# A nanobody against a Bacillales N-acetyltransferase domain

The surface this nanobody covers takes in the target's N-terminal strand, a helix from further along the chain, and the loops beside them. The target is an N-acetyltransferase domain-containing protein from Bacillales, and the binder is a 115-residue VHH.

Target sequence: MEYHFVTKLSESQIEQLEKMFQVEWWTKGREFGDIKMMIENSDTIIGCCDPSNNELIGFTRVLTDYVYKAFIFDVIVKEPYRGKNLGRVLIDFVLETPSLQKVKHFELYCLPEMVSFYKKWDFSEELGELTFMRKVRK

Starting binder sequence: EVQLVESGGGLVQAGESLRLSCAASGSLSNAEFMGWYRQPPGKQREGVAAILGEDSTDYAESVKGRFAISKANAKNTVYLQMNSLRPEDTAVYYCKVRLQGEDYWGQGTQVTVSS

Modelled complex:
């Protein structure tokens, strides 16, 4: 299956992304207006589309300073298209982006069962002497 | 299988321009990625410019504003316009295309910029 990739989403494709987000527990509840704000404030977005109808079938976004850190968020592929290497292609595009080539650390969250997938690019759970801390705003 | 042939390299003076071409033996209309890389003398290959998807371009910081990548699907060709060349732009320039998950590389073309 051939796919084409975009770094800007049409309004229709943002509506499609909203529907995709409702399927996954970590993105469920995201609303259209907030998704537009999210996209506008992401340094890179990559959409994967079915070329026959421009349907959005895969997505990821990156926040970065282009030098030290790039955080890869929201790697999502529509279920009918899973198992076709789309997740791999999305990660490959991020890591091969020329403006990101000097970035020291690429970071992401993933489900435990996805750890082996990301290790293919040498992602590691090891943070050395650092730990991760989260504040939840009530 | 697709073959890529770069051309347009050569010796130029600092401040001059060159246009590189990368001709593909097959259609590029469904390419997932098209890009230019370079290998300076004694250094590792580095990314220069890319077309991401249909319409988006991305550049290494060192060439932003001076280089422009483009394509002509009717000619199955990717271009790199290089303006305001500097001695540090001296390198072998390679094109890469990804089709259906497979990467294809050209043989490279030498660009030498003298002061």
């Amino acid at each position: 299956m051939e796919y084409h990739f975009v770094t800007k989403l049409s309004e229709s494709q943002i509506e499609q992304l909203e529907k995709m987000f409702q399927v996954e527990w970590w993105t469920k509840g995201r609303e259209f207006g907030d998704i537009k704000m999210m996209i506008e404030n992401s340094d890179t977005i990559i959409g994967c589309c079915d070329p026959s109808n421009n349907e959005l079938i895969g997505f990821t976004r990156v926040l970065t300073d282009y030098v030290y850190k790039a955080f890869i968020f929201d790697v999502i592929v529509k279920e009918p298209y899973r198992g076709k290497n789309l997740g791999r292609v999305l990660i490959d595009f991020v890591l091969e982006t020329p403006s990101l080539q000097k970035v020291k650390h690429f970071e992401l969250y993933c489900l435990p069962e996805m750890v082996s997938f990301y290790k293919k690019w040498d992602f590691s759970e090891e943070l050395g002497e650092l730990t991760f801390m989260r504040k939840v705003r009530k | 299988e697709v073959q890529l042939v770069e051309s347009g390299g050569g010796l130029v003076q600092a401040g001059e321009s060159l246009r590189l071409s990368c001709a593909a033996s097959g259609s590029l209309s469904n390419a997932e990625f098209m890009g230019w890389y370079r290998q300076p003398p004694g250094k590792q290959r580095e990314g220069v410019a890319a077309i991401l998807g249909e319409d988006s371009t991305d550049y290494a910081e060192s060439v932003k504003g001076r280089f422009a990548i483009s394509k002509a699907n009717a000619k199955n060709t990717v271009y790199l316009q290089m303006n305001s060349l500097r001695p540090e732009d001296t390198a072998v320039y390679y094109c890469k295309v990804r089709l259906q998950g497979e990467d294809y590389w050209g043989q490279g073309t030498q660009v030498t910029v003298s002061s």

Residues are numbered sequentially along each chain, not by an antibody scheme. All structures and outcomes here come from computation, and none is measured in an assay. Each variant is compared with the baseline, the best design up to that point.

## CDR1 and CDR2 along the strand and loops

Q: Could S56P give the binder a tighter hold on the target?

A: No, the predicted hold stays similar. Binder S56, in CDR2, hydrogen-bonds to target T7 and rests against it. Proline gives up the bond but lies against both F5 and T7, while binder F33 settles onto target E96. The new packing may offset the lost bond, or the bond may matter little. The baseline keeps serine.

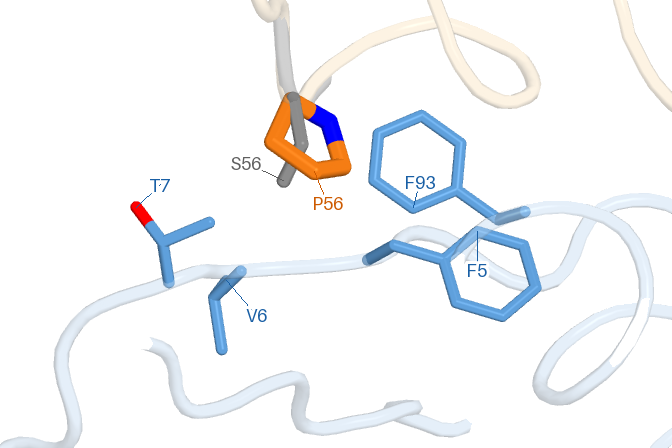
S56P near target F5, V6, T7 and F93, with the old binder laid onto the new pose, the old side chain in gray, the new one in orange and target residues in blue. Only one of the repeated predictions is pictured each time, with dashes for its possible hydrogen bonds; the discussion ignores those that don't recur across predictions.

Q: If E32L+F33L were made, would binding be expected to suffer?

A: Yes, predicted binding suffers. In CDR1, leucine extends position 32's contact from target F5 to V89 and F93 as well. Next door, F33 grazes target F93 and E96, whereas L33 grazes only E96. Extra hydrophobic contact is evidently no guarantee of a gain, though the loss cannot be assigned to either substitution alone. Both are dropped.

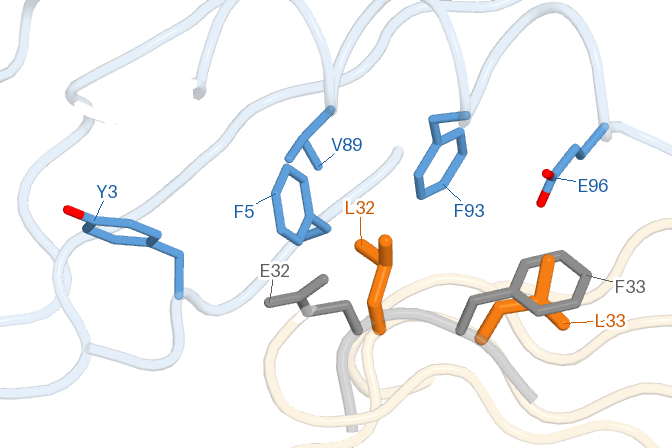
E32L+F33L with target Y3, F5, V89, F93 and E96.

Q: Does the D58L variant gain or lose predicted affinity?

A: It loses a great deal. Binder D58, in CDR2, sits against the target's T97, P98 and S99 and hydrogen-bonds to both the side chain and backbone of S99. Leucine's side chain can make no such bonds, and the variant yields no reliable pose from which to read contacts. This suggests that D58 is a polar anchor, and it stays.

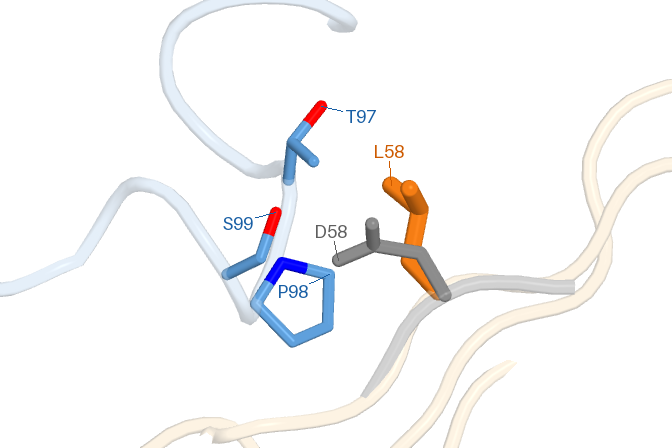
D58L laid onto the earlier design's pose, beside target T97, P98 and S99.

Q: Could S56T tighten the binder's hold?

A: No, the modelled hold is much the same. Threonine retains serine's hydroxyl, and with it the hydrogen bond and packing at target T7. Its extra methyl group finds no new partner, so the baseline is unchanged.

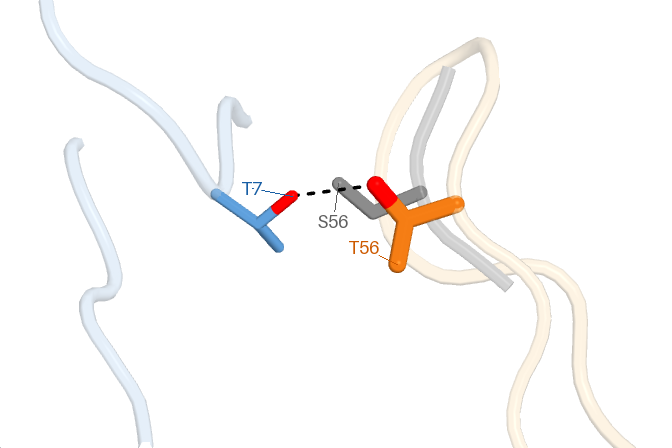
S56T beside target T7.

Q: If Y59N were made, would binding suffer in the model?

A: No, predicted binding holds steady. Binder Y59, in CDR2, only brushes target P98 and S99, as does the smaller asparagine. Binder F33 gains contact with target E96, to no clear benefit. The tyrosine ring seems to contribute little here, but with nothing gained it remains.

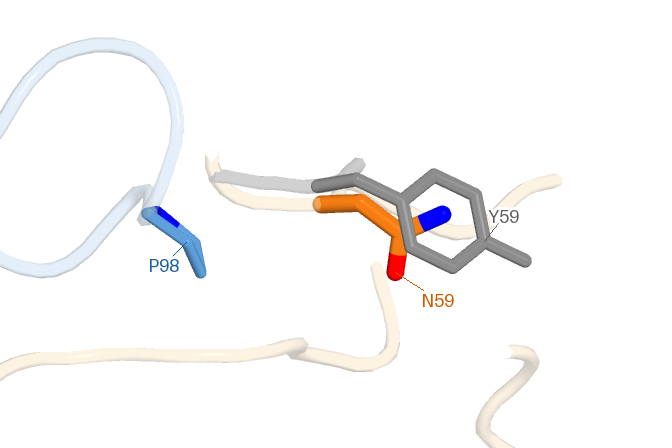
Y59N near target P98.

## CDR3 at the helix and the rim of CDR2

Q: Does Q100R+G101L gain or lose predicted affinity?

A: It gains affinity in the model. In CDR3, Q100 scarcely reaches target E2, and G101 has no consistent partner. Arginine now lies against E2 and forms a salt bridge with it. Leucine nestles against target Y3, L86 and V89, with a backbone hydrogen bond to R88. Elsewhere, binder F33 meets target E96, and binder R98 comes close to the like-charged target R88.

Pairing opposite charges and covering a hydrophobic patch are both plausible sources of the gain, but this variant cannot separate them. Both substitutions enter the baseline.

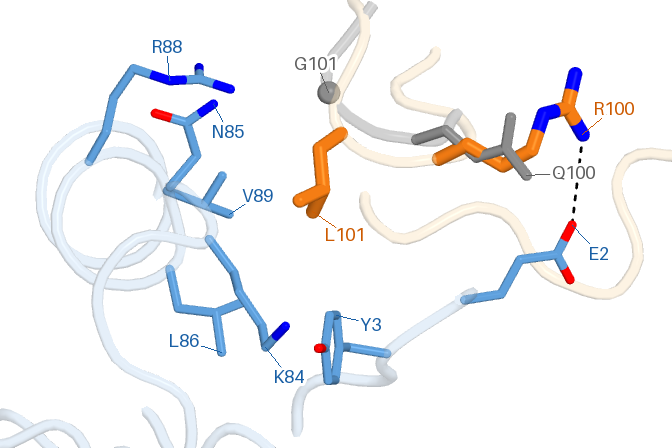
Q100R+G101L with target E2, Y3, K84, N85, L86, R88 and V89.

Q: Could Y59N give this new baseline a tighter hold?

A: No, the predicted hold stays similar. Either residue again just skims target P98 and S99. The backbone hydrogen bond between binder E54 and target F5 disappears without evident cost. Position 59 looks peripheral in both settings, and tyrosine stays.

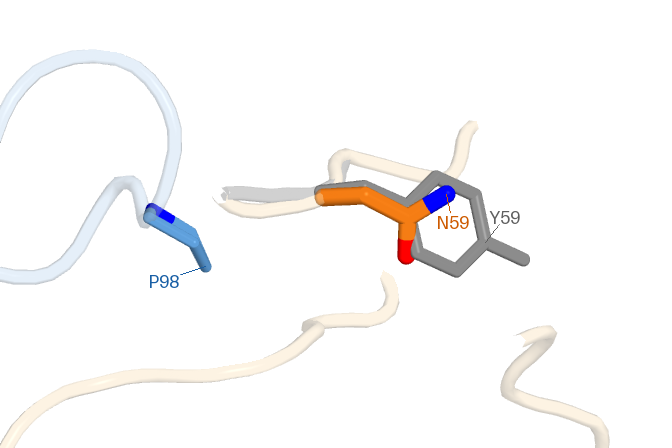
Y59N on the updated baseline, near target P98.

Q: If D103S were made, would binding be expected to suffer?

A: No, predicted binding actually improves. Binder D103, in CDR3, puts a negative charge near target E96, which is also negative. Serine is neutral and hardly touches E96, and binder framework residue Y37 gains a hydrogen bond to the E96 backbone. Relief of repulsion is the likely explanation, particularly as binder K96 and R98 form salt bridges with that same glutamate. D103S is carried forward.

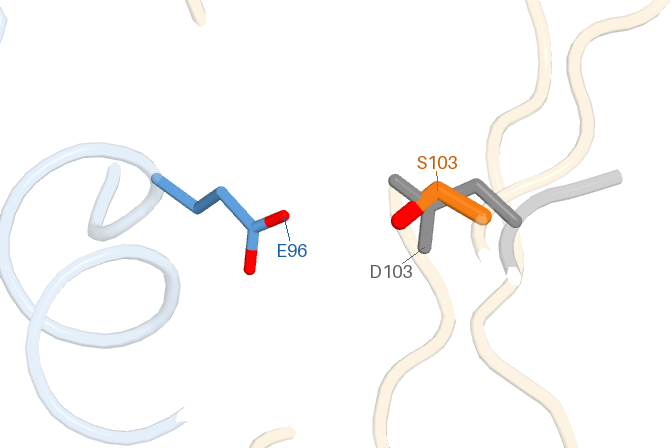
D103S near target E96.

## Side chains facing the helix and its neighboring loops

Q: Does F33H gain or lose predicted affinity?

A: It loses affinity in the model. In this baseline, binder F33 lies against target F93 and E96. Histidine keeps only the E96 contact, and binder L52 also parts from target T7. A smaller, more polar ring probably covers this face of the helix less well. Phenylalanine stays.

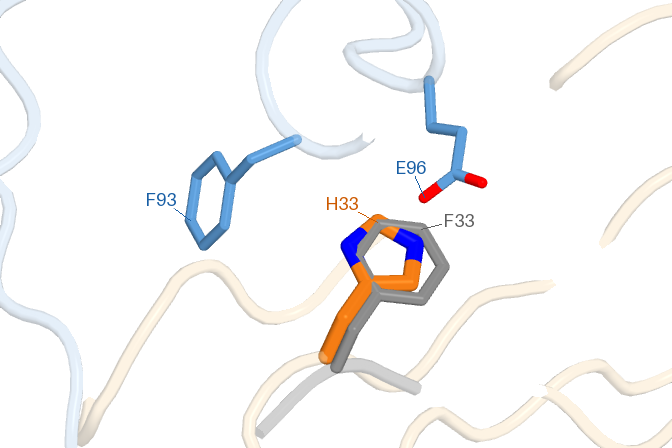
F33H with target F93 and E96.

Q: Could L101M give the binder a tighter hold?

A: No, the computed hold is about the same. Binder L101 touches target Y3, F5, L86 and V89. Methionine keeps Y3, L86 and V89 and adds N85, while losing F5 and the backbone bond to R88. A flexible hydrophobic chain with enough reach appears to serve equally well. The baseline retains leucine.

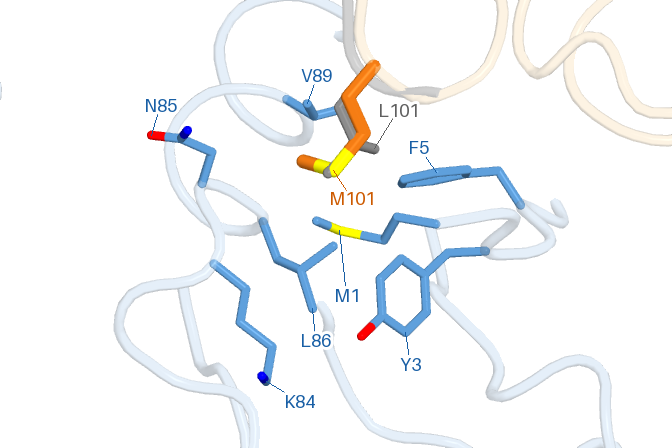
L101M with target M1, Y3, F5, K84, N85, L86 and V89.

## CDR2 and CDR1 around the N-terminal strand

Q: If E54K were made, would binding suffer in the model?

A: No, it is predicted to hold steady. Binder E54, in CDR2, hydrogen-bonds to target H4 and pairs backbone to backbone with F5. Lysine loses both bonds and simply leans on H4. Since even a charge reversal is tolerated, neither the acid nor these bonds seem essential. E54 remains.

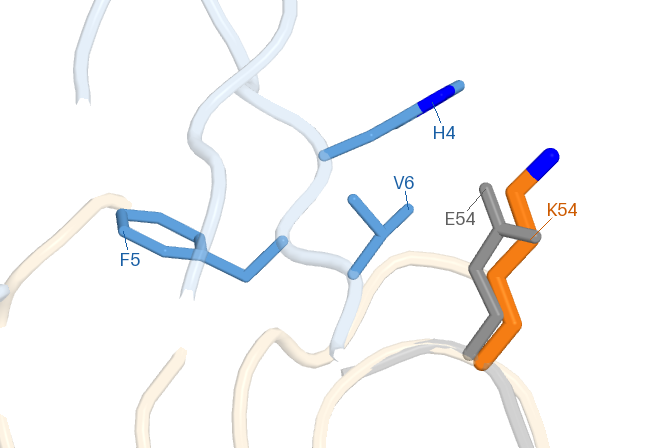
E54K beside target H4, F5 and V6.

Q: Does A50S gain or lose predicted affinity?

A: Neither, as the prediction is essentially unchanged. Alanine and serine both fit against target P98 from this CDR2 position. Around them, binder L52 trades target T7 for F5 and I46, and binder R98 meets target D92. Binder F33 and Y37 lose their contacts with target E96. The rearrangement brings no net benefit, so alanine stays.

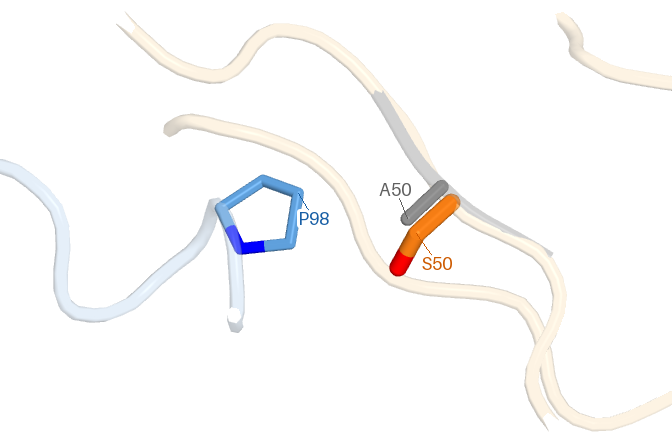
A50S against target P98.

Q: Could E54P+S56L tighten the binder's hold?

A: No, the predicted hold is looser. Binder P54 loses the hydrogen bonds to target H4 and F5 and only grazes F5. L56 still touches target T7 but cannot bond to it through its side chain. Binder F33 also leaves target F93, and binder L52 leaves T7.

E54K and S56P each shed the corresponding bonds without harm. Losing them together, or distorting the loop with proline at 54, may be what costs, but neither substitution can be singled out. Both are discarded.

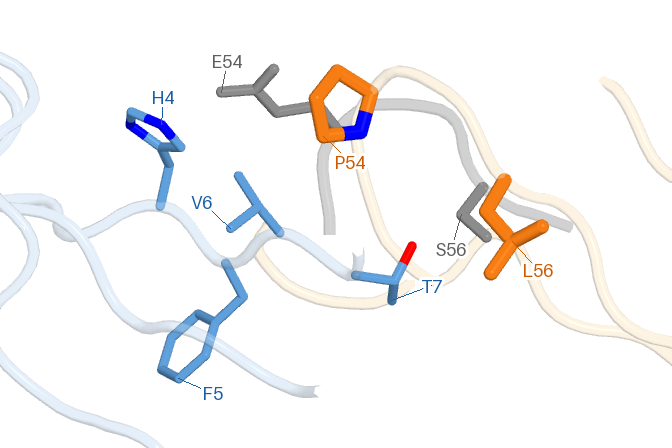
E54P+S56L along target H4, F5, V6 and T7.

Q: If E32Q were made, would binding be expected to suffer?

A: No, predicted binding improves. Binder E32 rests against target F5 and F93, an uncomfortable setting for a charge. Glutamine is similar in size but neutral, and its amide can donate hydrogen bonds. It keeps F5, gives up F93 and bonds to the backbone of target Y3. The new bond and the removal of charge may both help. E32Q joins the baseline.

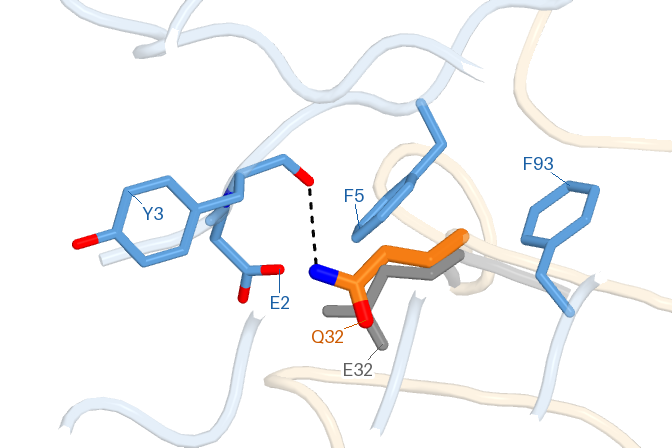
E32Q with target E2, Y3, F5 and F93.

## The helix face and the loop beyond it

Q: Does D58N+R98V gain or lose predicted affinity?

A: Neither, as it stays about level in the model. Binder N58 preserves the hydrogen bonds to target S99, though its packing narrows to P98. In CDR3, valine gives up binder R98's salt bridge to target E96 and its contact with V89, touching F93 instead. Binder L52 gains target F5, while binder F33 loses E96 and binder L101 loses Y3.

Set beside D58L, this suggests that hydrogen bonding matters more than charge at 58, although the paired substitutions could mask each other's effects. Neither is kept.

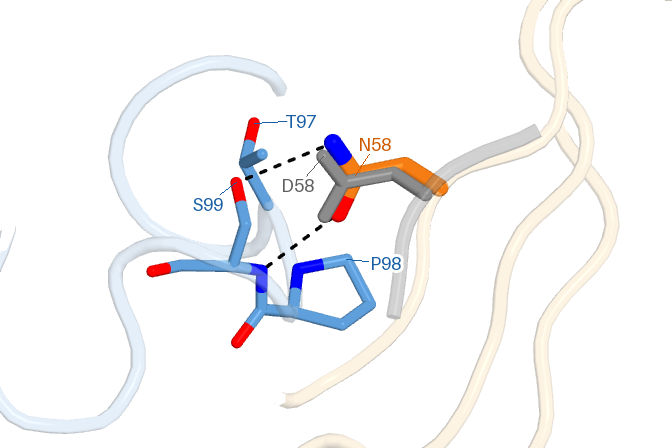
The D58N substitution of this variant, with target T97, P98 and S99.

Q: Could L101V give the binder a tighter hold?

A: No, the predicted hold is far looser. Valine keeps the backbone bond to target R88 and the contact with V89, and adds N85, but no longer reaches Y3, F5 or L86. Methionine is tolerated without F5 or the R88 bond, so reaching Y3 and L86 seems to be what the shorter, branched valine lacks. Leucine stays.

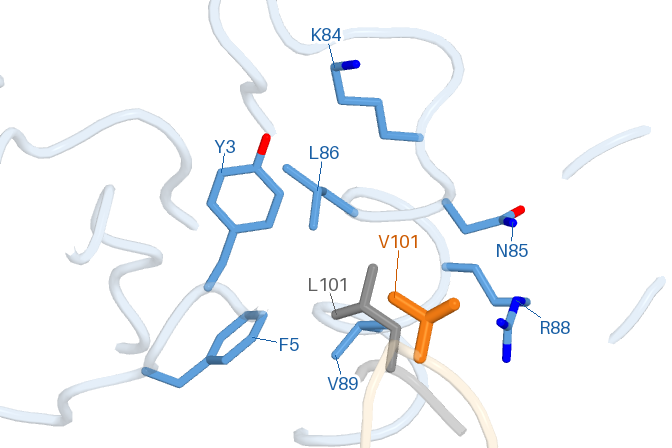
L101V with target Y3, F5, K84, N85, L86, R88 and V89.

Q: If F33W were made, would binding suffer in the model?

A: No, predicted binding holds steady. Binder F33 here touches target E96, and tryptophan spans both F93 and E96. Binder R98 gains a salt bridge to target D92 but nears the positive R88. Binder Y37 loses its bond to E96, and binder L101 slips off Y3. A larger aromatic ring apparently fits without offering an advantage, so F33 remains.

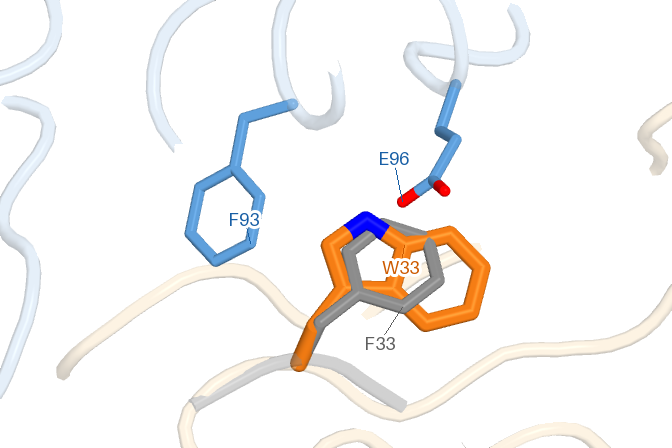
F33W with target F93 and E96.

## What this target wants from a binder

The best design carries E32Q+Q100R+G101L+D103S. It is predicted to bind far better than the starting nanobody, with a confidently modelled interface.

Final binder sequence: EVQLVESGGGLVQAGESLRLSCAASGSLSNAQFMGWYRQPPGKQREGVAAILGEDSTDYAESVKGRFAISKANAKNTVYLQMNSLRPEDTAVYYCKVRLRLESYWGQGTQVTVSS

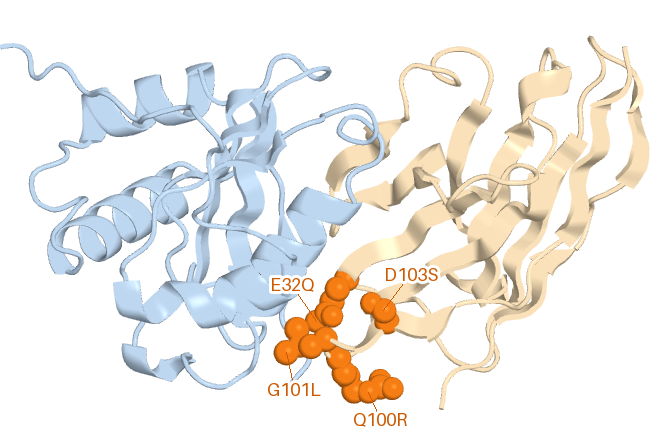
The whole final complex, with the target in pale blue, the binder in pale orange and side chains that differ from the start as orange spheres.

The predictions favor a binder secured at both ends of the site. At one end, binder position 101 needs a hydrophobic side chain, leucine or methionine, that reaches into the patch formed by target Y3, L86 and V89. At the other, position 58 needs to hydrogen-bond with target S99, as aspartate and asparagine do.

Between them, the models favor neutral glutamine at binder 32 against the target's N-terminal strand, and phenylalanine or tryptophan at 33 against the helix. Near the acidic target E2 and E96, the best design places positive residues at binder 100, 96 and 98, though their separate contributions are unproven, and neutral serine at 103. Binder positions 50, 54, 56 and 59 tolerate the single substitutions tried without gaining from them.

The predictions argue most strongly against valine at binder 101 and leucine at 58. They also disfavor histidine at 33, an acid facing target E96, and the pairs E32L+F33L and E54P+S56L, which put nonpolar side chains in place of polar ones along the strand.